# Fitting a minibinder to a Myxococcales porin

A phenylalanine at the end of a long strand offers a broad, greasy ring to any approaching binder. It belongs to the target, a porin from a Myxococcales bacterium, whose sequence here may cover only one domain. All structures and binding effects below are computed predictions rather than measurements.

Target: MTIAGVASGSGTDIPADNWRPTADVGYAVSMGEMRGKINTATVQLKLEYANDVRSSAGTIAIGNTISANGMLDPTTTTDISTLRAYRFWRPVWNIIGDGTNLACCAVGGAVAVFKA

Starting 75-residue binder: HNSVEVAPVLPPAANPEERREQLKVMIRVLERFIKKIKFVKIVPDELKKMVIERNRAKIKELKKELKEVEKELAQ

Co-folded model of the target and the binder:
């Protein structure tokens, strides 16, 4: 998946998969990879949640930030219980640029969510 | 019950060549995840098995689709 963004600070969130119903979740294990980085780019896996898929309620960061091409080992996020308050969730990629140049890269990831 | 989800790379492909490359990436990432999940200490062994089984089934589906796309491209 190729993603792009210019915004610094909080960056830009880009959907990584379809919305799915929220189960009784407690923690997550995730893994991410960046390839083909163009300009300054930092990416991070997040979980987005909502009660209405047209109206995002927020996100939880679940991966380590990735600022160079490569694949990181799995990361555990011990508390994703906020998702239980919302009907739907989906993974998203956050991309942070430098505010001026178009950050661009290919990303790949995997997320497993578990009951506490 | 237990929730086990995998987030593949999912922009819609515009053409079969893009689809082929997406499928290759998704397969590679899932194969790596299966190998690495074995070393995540917080996950109970029974849940590791569930993650592995689900991702192996998904990889099989993706490999089947990849063969179909490669066949289409060979024409």

The binder lays a strand beside target V111 and A112. Its first helix crosses target M31 and E33, while its second helix and the connecting loop cover that phenylalanine, F114. Each mutant is built on, and compared with, the best design so far, called the template. All mutations are in the binder.

## S3→D, P8→I and K36→Q

Would this mutant outcompete the template for the target? Plausibly not; they are predicted to be evenly matched, so the template stays.

In the opening loop, D3 gains a salt bridge and a backbone hydrogen bond with target K115. In the first helix, Q36 still rests on target P74 but gives up lysine's salt bridge to D73. Gain and loss may cancel. On the strand, I8 only grazes the target, as proline did.

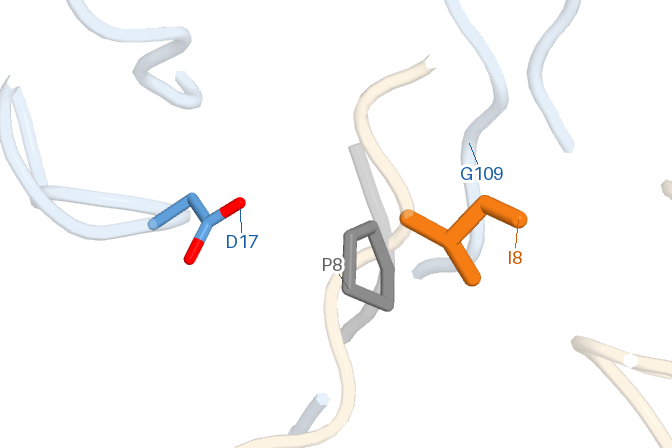
P8→I near target D17 and G109, with the old side chain gray, the new one orange and target residues blue. Dashes in these pictures mark polar contacts in a single prediction; the text counts only contacts that most of the models share.

## R28→H and V29→N

Do these mutations weaken the binder's hold? Yes, the predicted hold is greatly reduced, and no reliable pose emerges.

In the template's first helix, R28 pairs with target E33 and V29 lies against target G108 and G109. Histidine is shorter than arginine and mostly uncharged, while asparagine puts a polar group into a close-packed spot. Either could be responsible.

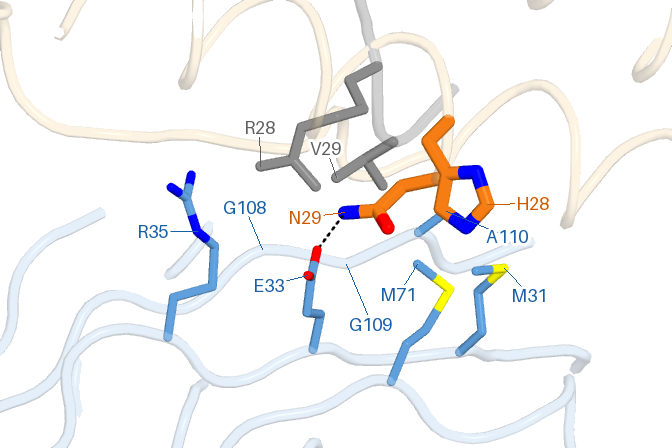
V29→N and R28→H near target M31, E33, R35, G108 and G109.

## S3→G and V25→T

How do these mutations affect recognition of the target? Predicted recognition improves, and this mutant becomes the template.

Serine brushed the target around F114, whereas G3 only skims V113. In the first helix, valine grazed target R35; T25 also approaches E33, V107 and G108. Its hydroxyl may suit those charged neighbours, but such light contacts do not really explain the gain.

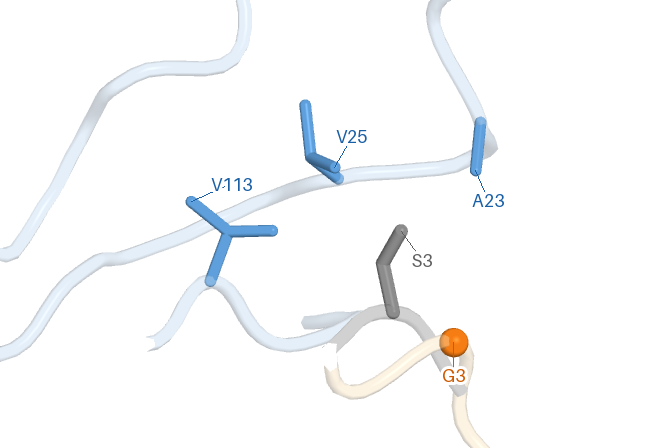
S3→G near target A23, V25 and V113.

## L10→G, R28→M and K36→N

Would this mutant beat the template? No, it is predicted to lose badly, with no dependable pose.

The binder gives up the positive charges that paired R28 with target E33 and K36 with D73. Glycine may also loosen the strand, where L10 made only slight contact. Since the earlier mutant carrying K36→Q held its ground, position 28 is the stronger suspect.

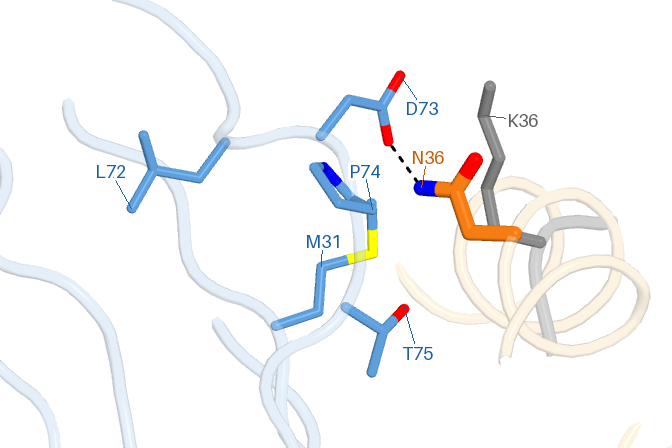
K36→N near target M31, D73 and P74.

## V40→I and P44→E

Is the hold reduced by these mutations between the helices? Yes, the predicted hold is weaker.

I40 keeps valine's contact with target V29 and adds P74. Proline grazed target Y27, while E44 finds no steady partner, and binder E5 leaves target W89. Losing proline's stiffness, or crowding the loop, may outweigh the added packing.

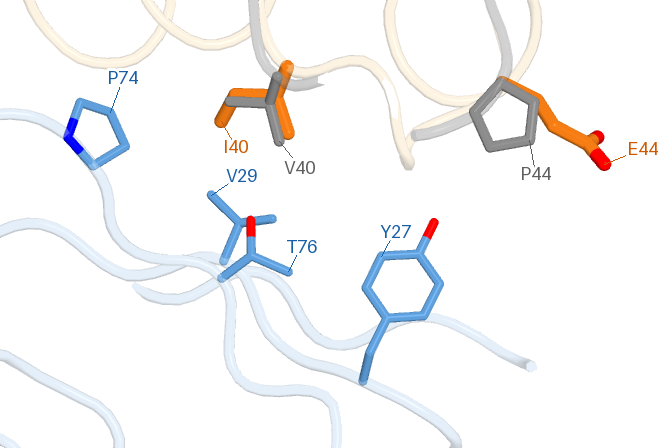
V40→I and P44→E near target Y27, V29, P74 and T76.

## A7→F, E18→F and M26→Q

What happens to recognition here? It is predicted to improve, and all three mutations enter the template.

Alanine made a backbone hydrogen bond to target V111; F7 packs against A110 and V111, a nonpolar surface suited to a ring. In the first helix, Q26 hydrogen-bonds to the backbone of target G109, where methionine had no lasting contact. F18 loses glutamate's faint touch on target T2. Positions 7 and 26 are the likelier contributors, though neither is tested alone.

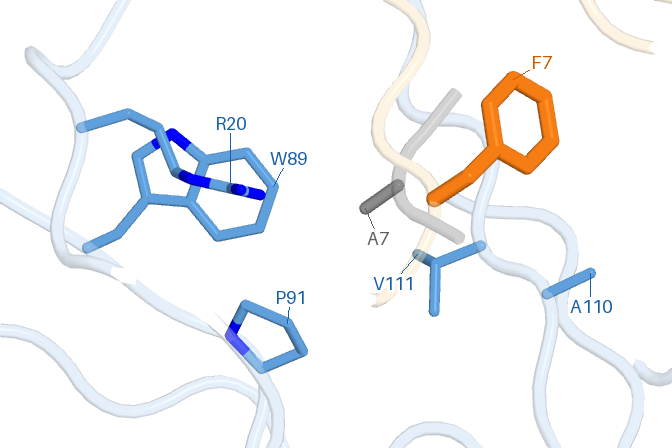
A7→F near target R20, W89, P91, A110 and V111.

## R32→Y and V43→I

Could this pair outcompete the template? No, it is expected to fall far behind.

In the first helix, Y32 retains arginine's packing on target M31 and M71 and adds a hydrogen bond to D73. In the loop, I43 adds target V29 to its F114 contact. However, binder Q26 loses its bond to G109, and binder I37 leaves target V29. The bulkier residues may disturb how the helix sits.

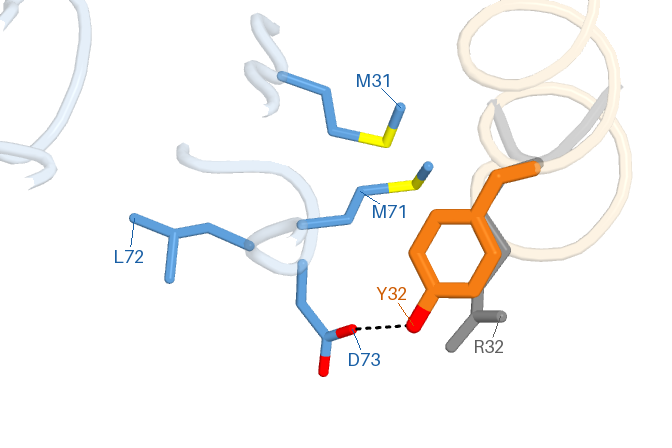
R32→Y near target M31, M71, L72 and D73.

## P8→E and E21→L

Do these mutations loosen the hold? No, the predicted hold is essentially unaffected, and the template stays.

E8, like proline, only brushes target A16 and D17. In the first helix, L21 trades glutamate's slight contact with target R35 for packing on A106, with no evident benefit.

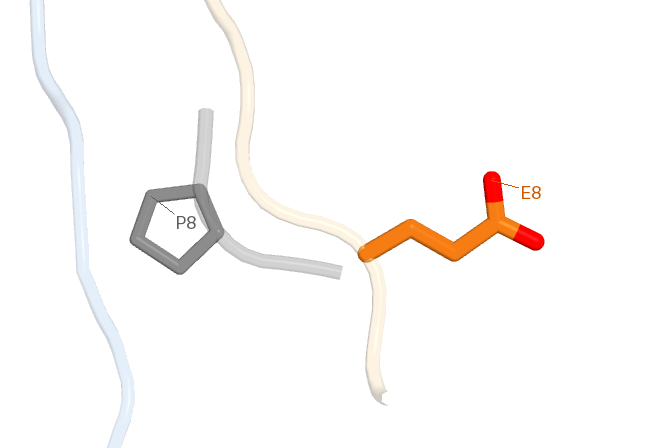
P8→E, with the old binder laid onto the new pose and no target residue close enough to draw.

## V6→L and R28→K

How does recognition respond to these conservative swaps? It suffers greatly in the prediction.

On the strand, L6 loses valine's light contact with target V111 and A112. K28 keeps the salt bridge to target E33 and the packing on M71, but no longer lies against R35. Arginine's flat head group can stack on another arginine despite their like charges, so shape may matter here as well as charge. Leucine could also share the blame.

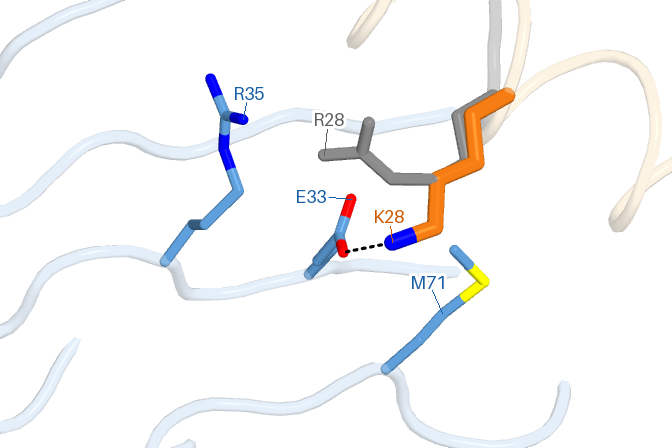
R28→K near target E33, R35 and M71.

## H1→D, V6→T, P8→V and I42→P

Would this mutant win the target from the template? Plausibly not; the predictions are about level, and nothing is kept.

D1, T6 and V8 touch the target as lightly as their predecessors. In the loop, P42 gives up isoleucine's packing on target Y27 and T76. New hydrogen bonds, from binder G3 to target K115 and binder V9 to target W93, may compensate.

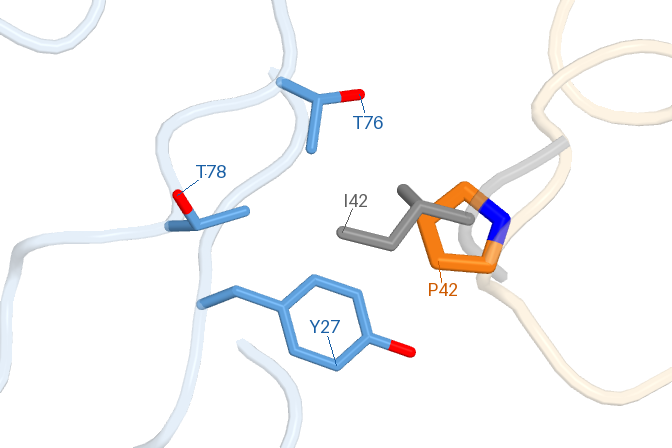
I42→P near target Y27, T76 and T78.

## V4→A and V43→M

Does the hold weaken with this pair? Yes, it is predicted to weaken, and the pose shifts.

A4 loses valine's backbone hydrogen bond to target V113. M43 reaches target V29 as well as F114, but binder V51 comes off F114 and binder F7 off V111. Alanine favors strands less than valine does, and methionine may crowd its neighbours; either could move the binder.

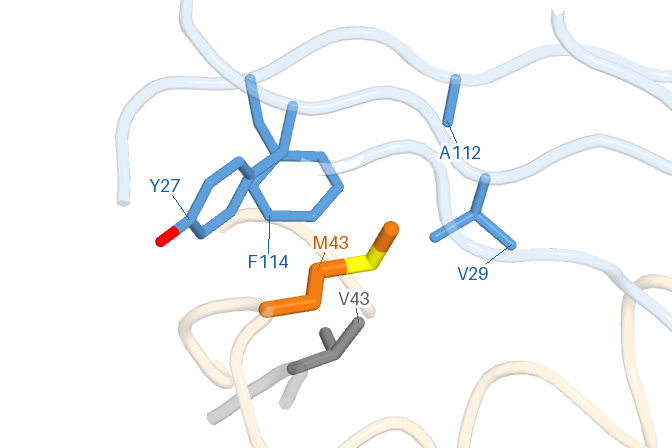
V43→M near target Y27, V29, A112 and F114.

## P8→M, R28→K and R32→Y

What do these mutations do to recognition? Predicted recognition drops sharply.

M8 packs on target A16 and G109 more closely than proline did. K28 again keeps target E33 but loses R35, and Y32 again bonds to D73, while binder F7 leaves target V111. Both arginine replacements have appeared in other poor mutants, which casts suspicion on them.

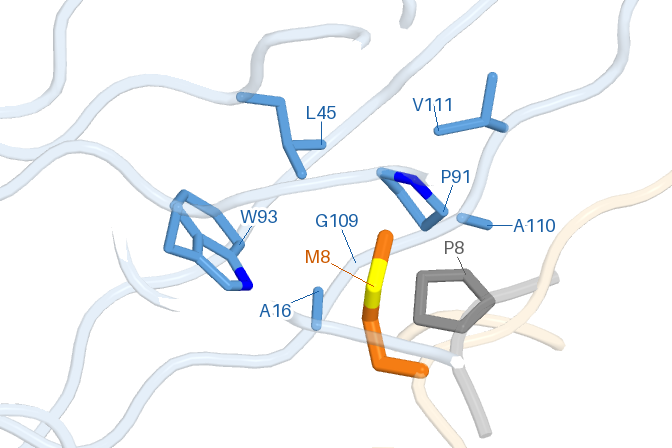
P8→M near target A16, P91, W93 and G109.

## E5→T, L30→K, R32→E and V40→E

Would this mutant outcompete the template? No, it is predicted to lose heavily, and its pose is uncertain.

E5 and L30 had only light target contacts. R32 lay on target M31 and M71, near D73, which could repel a glutamate. V40 lay on target V29, a poor partner for any charge. Without a trustworthy pose, these remain guesses.

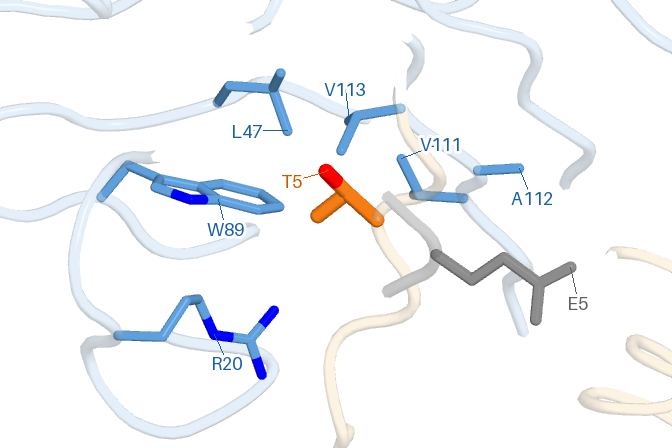
E5→T near target R20, W89 and V111–V113, with the mutant laid onto the template's pose.

## N2→D, V6→Y, F33→Y and V51→L

Is the binder's grip diminished here? Yes, the modelled grip is far weaker.

D2 loses a faint contact with target K115, while Y6 gains packing and a backbone bond with V111. In the first helix, Y33 keeps most of phenylalanine's packing and hydrogen-bonds to the backbone of target V29 and A112. In the second, L51 moves from target F114 to A112. The new bonds may not repay burying a hydroxyl and disturbing the cover on F114.

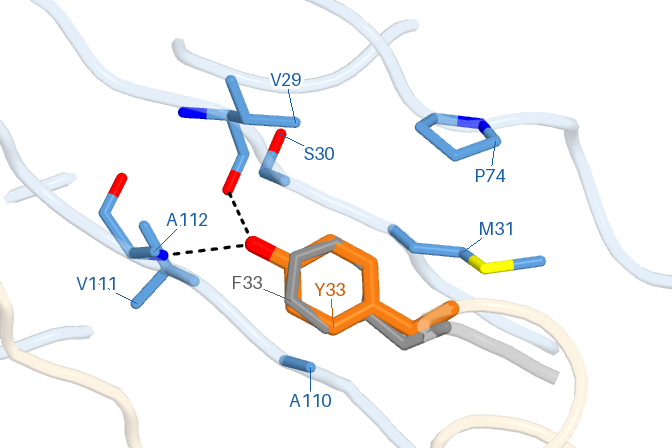
F33→Y near target V29, M31, A110 and A112.

## V6→T, P8→V, L10→I and N55→F

How is recognition affected by this set? It is predicted to improve, making this the new template.

F55, in the second helix, packs on target A110, where asparagine had no steady contact. T6, V8 and I10 touch the target only lightly, but their branched side chains favor strands, and binder G3 gains a backbone bond to target K115. V6→T and P8→V also appeared in an evenly matched mutant, so F55 or I10 may make the difference.

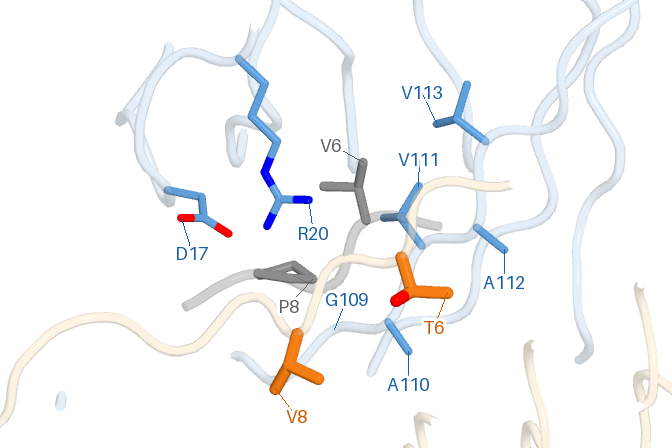
V6→T and P8→V near target D17, R20 and G109–V113.

## R28→Y, R32→W and I42→Q

Might this mutant displace the template? No, it is predicted to trail by a wide margin.

Y28 and W32 still pack around target M71, but the arginines' salt bridges to E33 and D73 disappear. Q42 keeps a backbone bond to target Y27 without isoleucine's packing. Rings seem poor substitutes for arginine beside these acids.

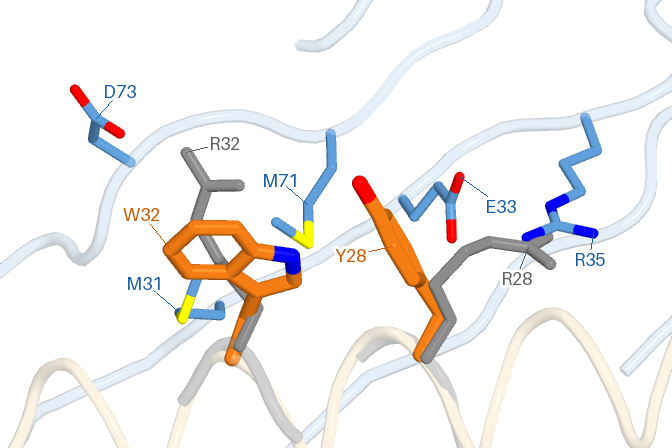
R28→Y and R32→W near target M31, E33, R35, M71 and D73.

## G3→V, V9→F, K36→Y and V40→P

Do these mutations reduce the hold? Yes, the predicted hold is much reduced.

On the strand, V9 nestled among target A16, L45, P91 and V111 and bonded to the backbone of G109. F9 touches only M1 and A16, suggesting that the ring does not fit. V3 also loses the backbone bond to target K115, and Y36 the salt bridge to D73. P40 adds packing on target V29 and T77, apparently too little to compensate.

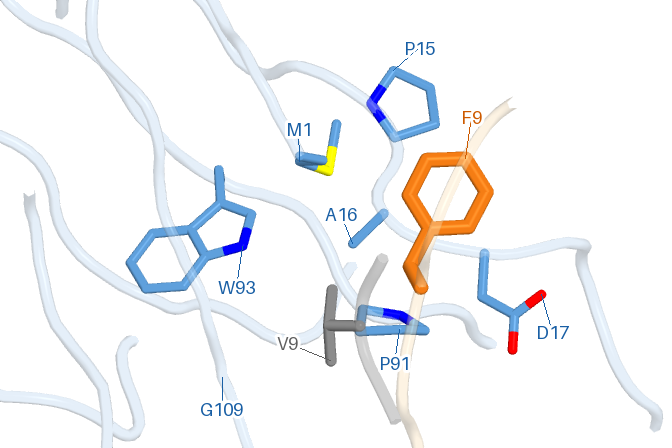
V9→F near target M1, A16, P91, W93 and G109.

## N2→K and Q22→L

What becomes of recognition with this pair? Predicted recognition improves greatly, and both mutations are kept.

K2, like asparagine, has no steady partner. In the first helix, L22 packs on target T2, where glutamine made no lasting contact. Binder F7 also leaves target D17 for the nonpolar L47 and V113. Leucine is the likelier cause, perhaps by settling the helix, though it is not tested alone.

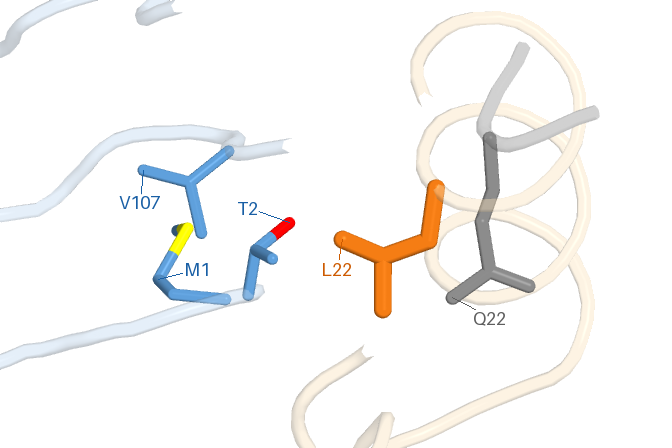
Q22→L near target M1, T2 and V107.

## What the predictions favor

The mutant carrying N2→K and Q22→L is the best design overall, with a confidently modelled interface and far better predicted binding than the start.

Final binder: HKGVETFVVIPPAANPEFRRELLKTQIRVLERFIKKIKFVKIVPDELKKMVIERFRAKIKELKKELKEVEKELAQ

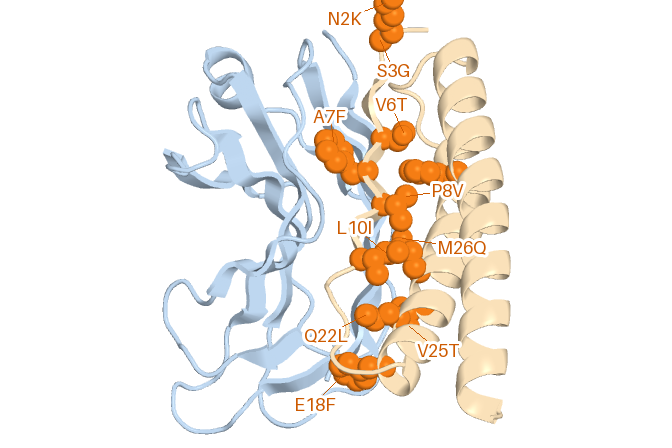
The final complex, with the target pale blue, the binder pale orange and side chains that differ from the start as orange spheres.

The predictions favor a binder strand that pairs with the target's backbone along G109–K115. Binder F7 fills the largely nonpolar patch around target L47, W89, P91 and V111, with compact V9 beside it and E5 pairing with target R20. Position 6 does best with valine or threonine, while position 8 seems tolerant.

In the first helix, they favor arginines at 28 and 32, near target E33 and D73. Every mutant replacing either fares far worse, although each also carries other mutations. The best design also has leucine at 22, polar T25 and Q26 bonding to target R35 and G109, and nonpolar V29 and F33 around target M31. Binder V4, V43, L47 and V51 cover target F114, and F55 rests on A110.

The changes to avoid, on these predictions, are replacing those arginines, enlarging positions 6, 9, 40 or 43, and putting polar groups at 29 or 33. Added contacts alone are a poor guide, since several mutants gain them and still lose.